Engineer: The target is a surface antigen domain-containing protein from Limoniibacter endophyticus: MSVMGSAKQPPVDTDVRTGAVVSSSPAVDSAASSDMFTIRNAVTSTDLEQAAVQPLAWANAETGSRGIIEKIQQYEEQNRLCRKFEVLRESYKGVAMFDGDACVANNGEWMVRRFEQR

The starting nanobody, numbered sequentially along its chain, is: QVQLQESGGGLVQAGGSLRLSCAASERISSNKVMGWFRQGPGKEREFAAAIYILLGFTYYADSVKGRFTISRDNDKNTVYLQMNSLKPDDTAVYYCAAVTEFIAQSELKPSGFDYWGQGTQVTVSS

Predicted structure:
């Protein structure tokens, strides 16, 4: 066994208000979670100077979702680096806008704190 | 300040085609979403088609799906509405609209758009 099926759930703060309220369908929740991680990875790997001058496209081949990330702003909170951002997400449910926020955790990984549909 | 000018309207027989154009005064990439709305006699202005400019997503009202096609030409700062298989019920003033912020699909309605053209009349005769 390659070990660890144990990291299945995204490390999302309990204050996150994602599309989890859209329905109780597991497929909807899984697609939104997969998209959230794709978006997080795009936001955290981008150069802020480049992001300031052009929109950041994203796509998730697993879900077929895609979109644009804009207005990435880096800031500090309690000595942690954070980025807040806006997302246009086109999915099987249509086009929605999200507000997101992610911070570096103690282990050096970026953790999404907020990913809320507008 | 975005200025929009429609053209291409006119009189056409049922079953015919028209192509509407909407020229923008600034680069259309400054607009996040552009669309076409229509207002028939005695009716409210209603959504017909929209395009999310950057990625090319397109959405249509059920009444026109399969017959109308929205497209863009970034070099000409123009959005088009190709209207095929026209019916008398398609008779309306057609308005081009734009918004400079991204909006959700649920906002594809008149209140979701900030800039409007003056409209072009399309009349479909039997």
């Amino acid at each position: 066994m390659s070990v660890m099926g144990s990291a299945k759930q995204p490390p999302v703060d309990t204050d996150v208000r994602t599309g989890a309220v859209v329905s109780s369908s597991p497929a909807v929740d899984s697609a939104a979670s997969s998209d959230m991680f794709t978006i997080r990875n795009a936001v955290t790997s981008t150069d802020l100077e480049q992001a300031a001058v052009q929109p950041l496209a994203w796509a998730n081949a697993e879900t077929g979702s895609r979109g644009i990330i804009e207005k990435i702003q880096q800031y500090e909170e309690q000595n942690r680096l954070c980025r807040k951002f806006e997302v246009l997400r086109e999915s099987y449910k249509g086009v929605a806008m999200f507000d997101g926020d992610a911070c570096v955790a103690n282990n050096g990984e970026w953790m999404v704190r907020r990913f809320e549909q507008r | 300040q975005v200025q929009l000018q429609e053209s291409g309207g006119g009189l056409v027989q049922a079953g015919g085609s028209l192509r509407l154009s909407c020229a923008a005064s600034e680069r259309i990439s400054s607009n996040k979403v552009m669309g076409w709305f229509r207002q028939g006699p005695g009716k409210e202005r209603e959504f017909a088609a929209a395009i999310y400019i950057l990625l090319g997503f397109t959405y249509y009202a059920d009444s026109v799906k399969g017959r109308f096609t929205i497209s863009r030409d970034n070099d000409k700062n123009t959005v088009y509405l190709q209207m095929n298989s026209l019916k008398p019920d398609d008779t309306a003033v057609y308005y081009c609209a734009a918004v400079t912020e991204f909006i959700a699909q649920s906002e594809l309605k008149p209140s979701g758009f900030d800039y409007w053209g003056q409209g072009t009349q399309v009349t479909v005769s039997s």

Analyst: All structures and binding outcomes here are computed predictions, not measurements.

Engineer: Does L to R at position 55, in the binder's CDR2, affect binding at all?

Analyst: Yes, it greatly weakens predicted binding. L55 rests against target G67 and I68, while the arginine variant has no reliable placement. A long, charged side chain probably suits that nonpolar patch poorly. The starting design remains our reference.

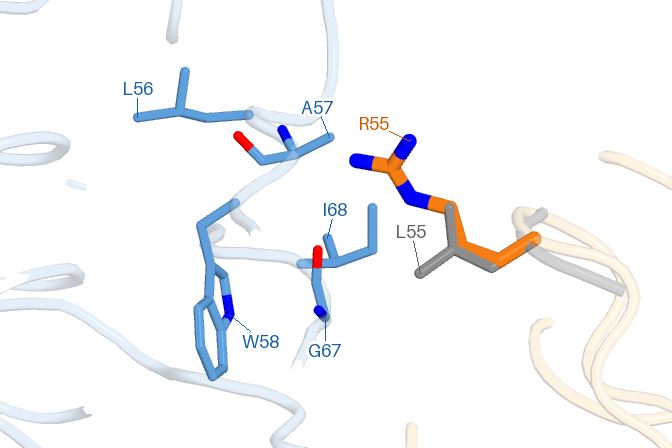
L to R at position 55, overlaid on the earlier pose near target G67 and I68, with the old side chain gray, the new orange and target residues blue. Dashes in these pictures mark polar contacts in a single prediction; some don't hold up in repeat predictions, and the text doesn't count them.

Engineer: Say whether this raises binding: N to L at position 31 in CDR1, with I to Y at 103 and A to S at 104 in CDR3.

Analyst: It doesn't; predicted binding falls sharply. N31 has no stable contact, and I103 and A104 only graze the target around V95 and M97. The variant finds no convincing pose, so contacts can't identify the cause.

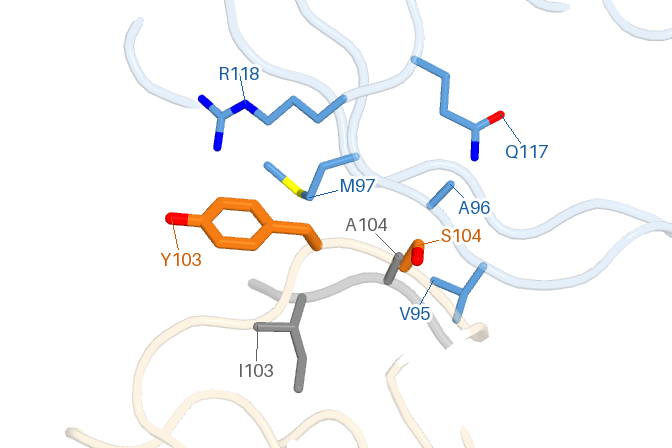
I to Y at position 103 and A to S at 104, near target V95, A96 and M97.

Engineer: Would Y to F at position 59 in CDR2, with Q to I at 105 in CDR3, be preferred over the reference?

Analyst: No, the reference is predicted to bind far better. Y59 hydrogen-bonds to target E90, and Q105 to the backbone of target V95. Both replacements remove polar groups, which may explain why the variant can't be placed reliably.

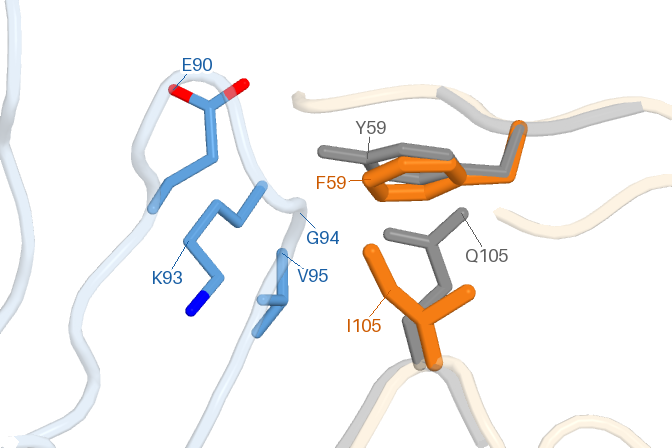
Y to F at position 59 and Q to I at 105, overlaid on the earlier pose near target E90 and V95.

Engineer: Which way does affinity move with Y to R at position 59 and A to I at 104?

Analyst: Downward, in the prediction. R59 replaces the hydrogen bond to target E90 with a salt bridge, and I104 presses against target A96 and M97. However, binder E101 loses its salt bridge to target K71, and binder F102 loses target M97. Added bulk may displace CDR3.

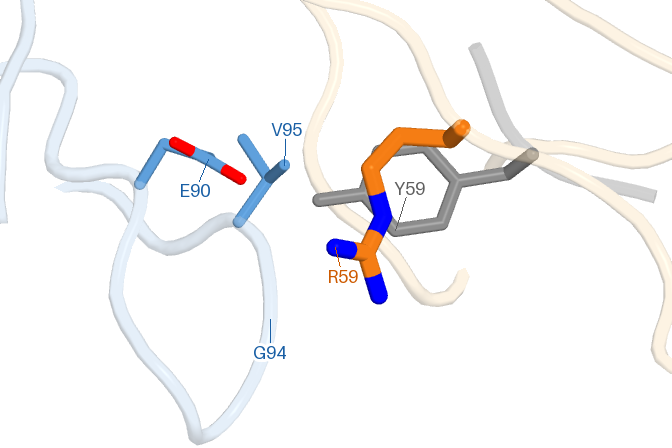
Y to R at position 59, near target E90 and V95.

Engineer: How does affinity change with L to I at position 54 in CDR2, plus T to K at 100 and F to N at 102 in CDR3?

Analyst: It probably rises, and this variant becomes the reference. I54 keeps leucine's contacts with target P55 and I68, and position 100 has no steady partner either way. N102 gives up phenylalanine's contact with target I68, keeps L88 and M97, and hydrogen-bonds to E70. An amide may suit that acidic neighbor better, but no edit is isolated.

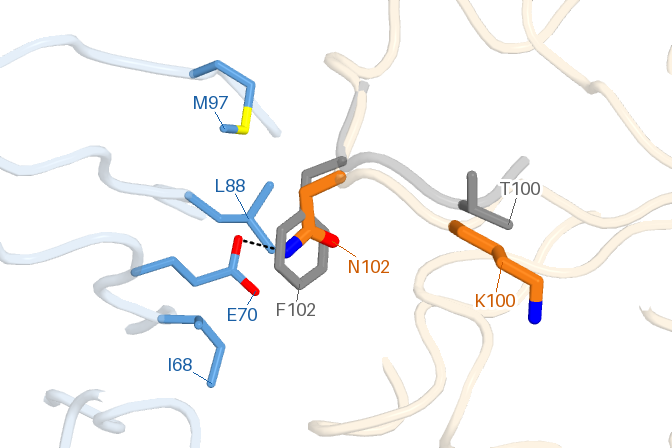
F to N at position 102 and T to K at 100, with target I68, E70, L88 and M97.

Engineer: Does K to R at position 32, in CDR1, do anything to binding?

Analyst: Yes, it strengthens predicted binding and is carried forward. Both residues form a salt bridge with target E70, but arginine also lies against it. Its broad, flat charged group probably supplies that extra fit.

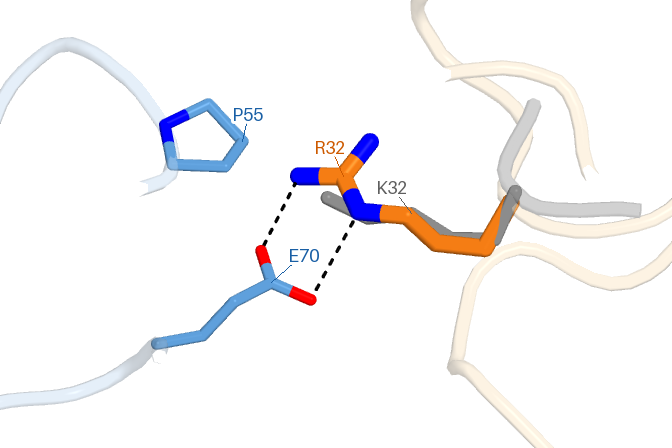
K to R at position 32, near target P55 and E70.

Engineer: Say whether binding rises with R to K at position 32, F to Y at 57 in CDR2, and A to G at 104.

Analyst: It doesn't; modelled binding drops steeply. Y57 adds hydrogen bonds to target R66 and E90 but loses phenylalanine's contacts with L88 and V95. K32 gives up arginine's packing, G104 still only brushes the target, and binder E101 approaches the like-charged target E70. Undoing the previous gain probably contributes, and glycine may loosen the loop.

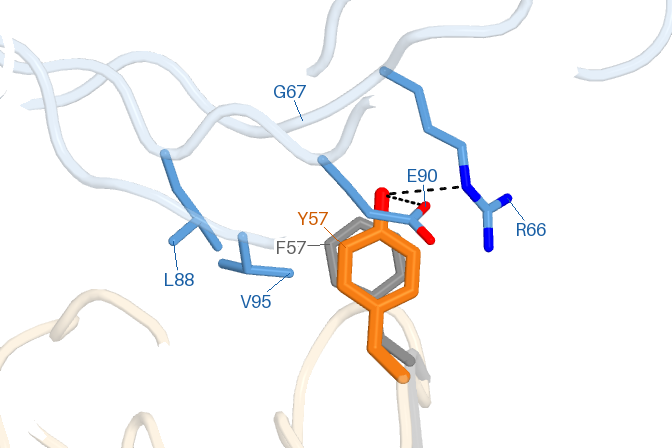
F to Y at position 57, near target R66, L88, E90 and V95.

Engineer: Would Y to V at position 52, in CDR2, be preferred over the reference?

Analyst: No, predicted binding is far better for the reference. Y52 lies against target L88 and V95, whereas the variant's placement is uncertain. Valine is probably too short to cover that hydrophobic patch.

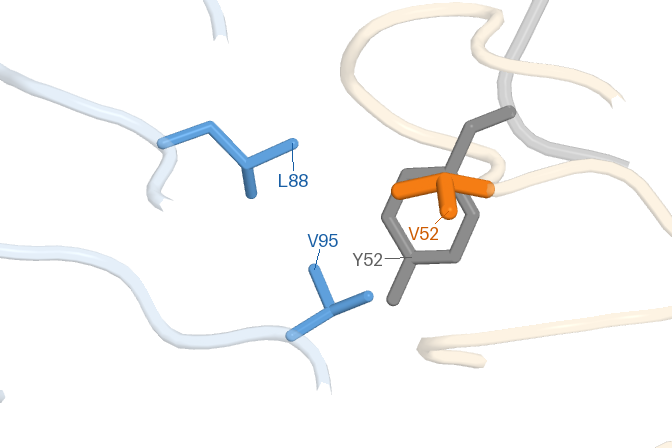
Y to V at position 52, near target L88 and V95.

Engineer: Which way does affinity move with E to D at position 101 and Q to K at 105?

Analyst: Predicted affinity goes down. D101 keeps the salt bridge to target K71. K105 keeps the backbone-to-backbone bond with target V95 but loses glutamine's additional hydrogen bond and packing there. That loss may be responsible, although binder Y59 gains a bond to the same backbone.

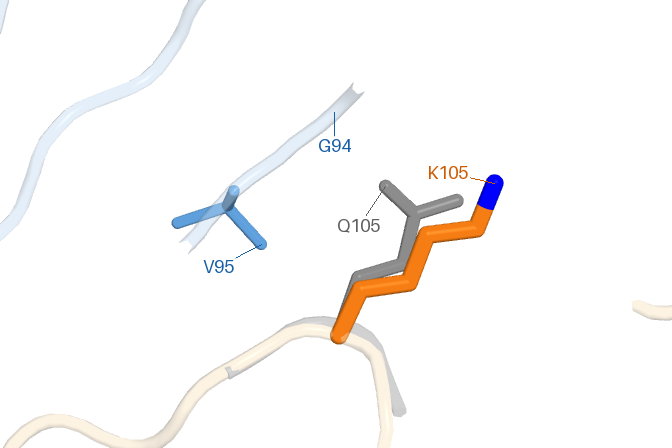
Q to K at position 105, near target G94 and V95.

Engineer: How do F to S at position 57 and Y to L at 59 change affinity?

Analyst: They are expected to raise it, and both enter the reference. S57 trades aromatic packing for hydrogen bonds to target R66 and E90. L59 loses tyrosine's bond to E90 and only skims target V95. Meanwhile, binder L55 gains a backbone hydrogen bond to R66 and contact with E90. Together, the smaller side chains may let CDR2 settle closer.

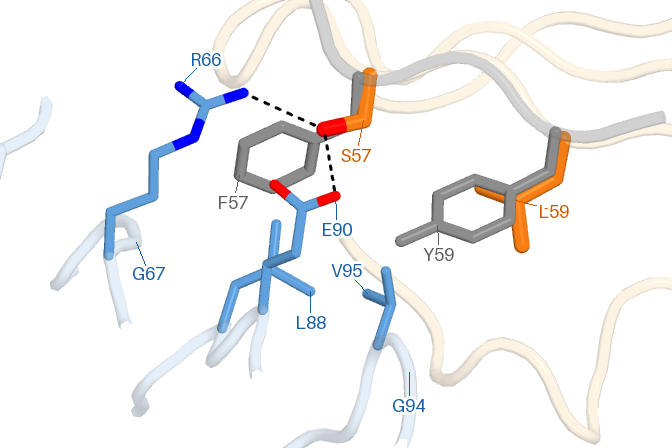
F to S at position 57 and Y to L at 59, near target R66, E90 and V95.

Engineer: Do N to M at position 102 and Q to V at 105 affect binding?

Analyst: Yes, computed binding is much weaker. M102 touches more of the target, including I68 and E86, but loses the hydrogen bond to E70. V105 still touches target V95 without bonding to its backbone, and binder S57 loses its bond to target R66. Extra nonpolar contact apparently can't replace these bonds.

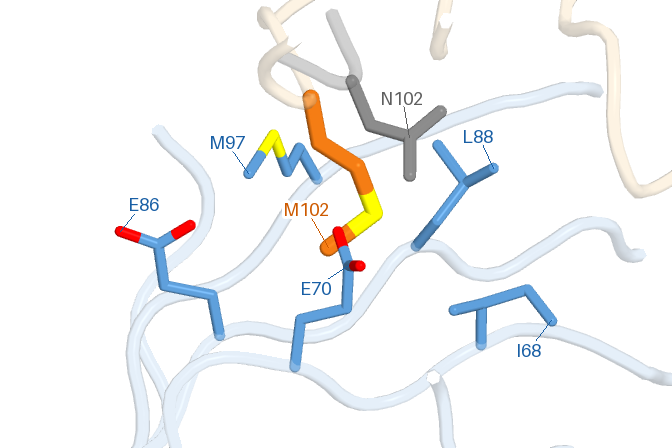
N to M at position 102, near target I68, E70, E86, L88 and M97.

Engineer: Say whether A to W at position 104 raises binding.

Analyst: It doesn't; it lowers predicted binding greatly. A104 sits against target A96, and tryptophan also reaches M97 and R118. But binder R32 and L55 lose their packing against target E70 and E90, respectively, suggesting that the large ring shifts the whole binder.

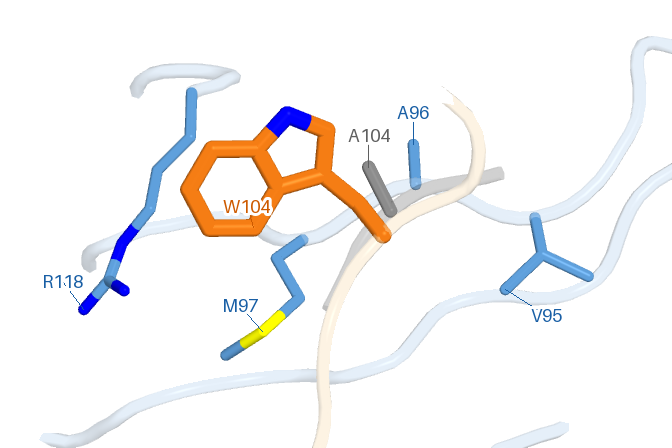
A to W at position 104, near target A96, M97 and R118.

Engineer: Would Q to E at position 105 be preferred over the reference?

Analyst: No, their predicted binding is about equal, so Q105 stays. Glutamate preserves the hydrogen bonding and packing at target V95, suggesting that shape and polarity matter more here than being uncharged.

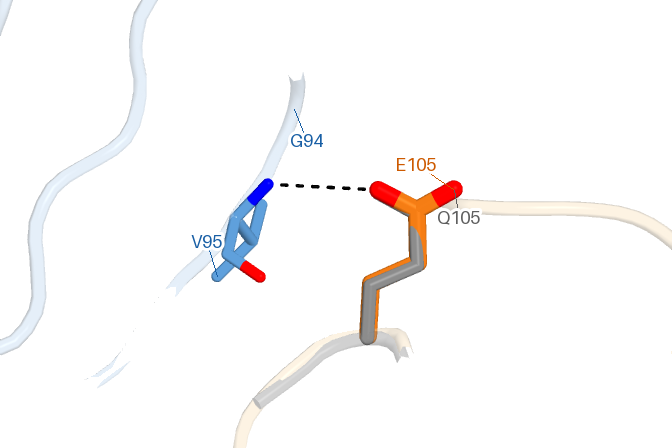
Q to E at position 105, near target G94 and V95.

Engineer: Which way does affinity move with Y to I at position 52 and S to H at 57?

Analyst: Sharply downward, as modelled, and no dependable pose emerges. The edits remove the ring covering target L88 and V95 and the serine bonding to target R66 and E90. Given the valine result, losing Y52 could be enough, though histidine may also crowd the site.

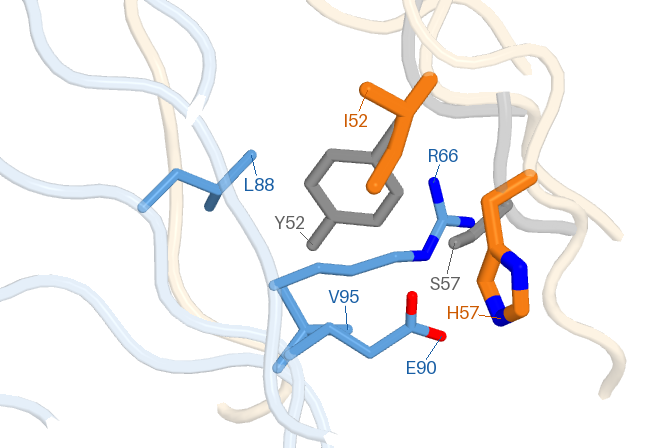
Y to I at position 52 and S to H at 57, overlaid on the earlier pose near target R66, L88, E90 and V95.

Engineer: How does S to D at position 57 change affinity?

Analyst: The prediction is that it lowers it. Serine hydrogen-bonds to both target R66 and E90. Aspartate forms a salt bridge with R66 but puts negative charge beside E90, and binder L55 loses its bond to R66 and contact with E90. A neutral hydroxyl probably fits better between opposite charges.

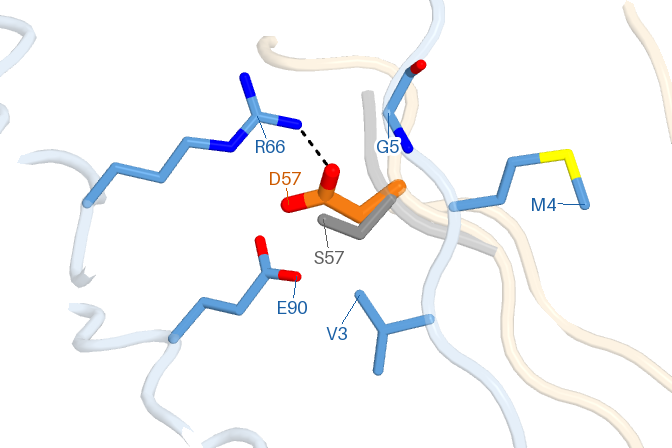
S to D at position 57, with the old binder overlaid on the new pose near target R66 and E90.

Engineer: Which design is best overall?

Analyst: The one carrying R32, I54, S57, L59, K100 and N102. It is predicted to bind far better than the start, with a confidently modelled interface: QVQLQESGGGLVQAGGSLRLSCAASERISSNRVMGWFRQGPGKEREFAAAIYIILGSTLYADSVKGRFTISRDNDKNTVYLQMNSLKPDDTAVYYCAAVKENIAQSELKPSGFDYWGQGTQVTVSS

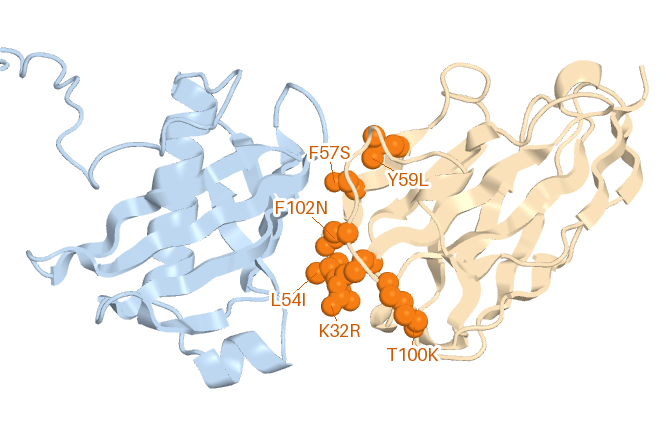
The final complex, with the target pale blue, the binder pale orange and side chains that differ from the start as orange spheres.

Engineer: What does this target want from a binder?

Analyst: The predictions favor hydrophobic cover from CDR2: aromatic Y52 over target L88 and V95, and aliphatic residues at 54 and 55 against target I68. They also favor polar partners for the target's charges: binder R32 and N102 for E70, an acid at 101 for K71, and a small, neutral S57 for R66 and E90. Support for N102 and S57 comes partly from combined edits. At binder position 105, glutamine or glutamate holds the backbone of target V95.

They disfavor losing the ring at 52, arginine at 55, aspartate at 57, bulk at 104, and swapping the hydrogen bonds at 102 and 105 for nonpolar contact.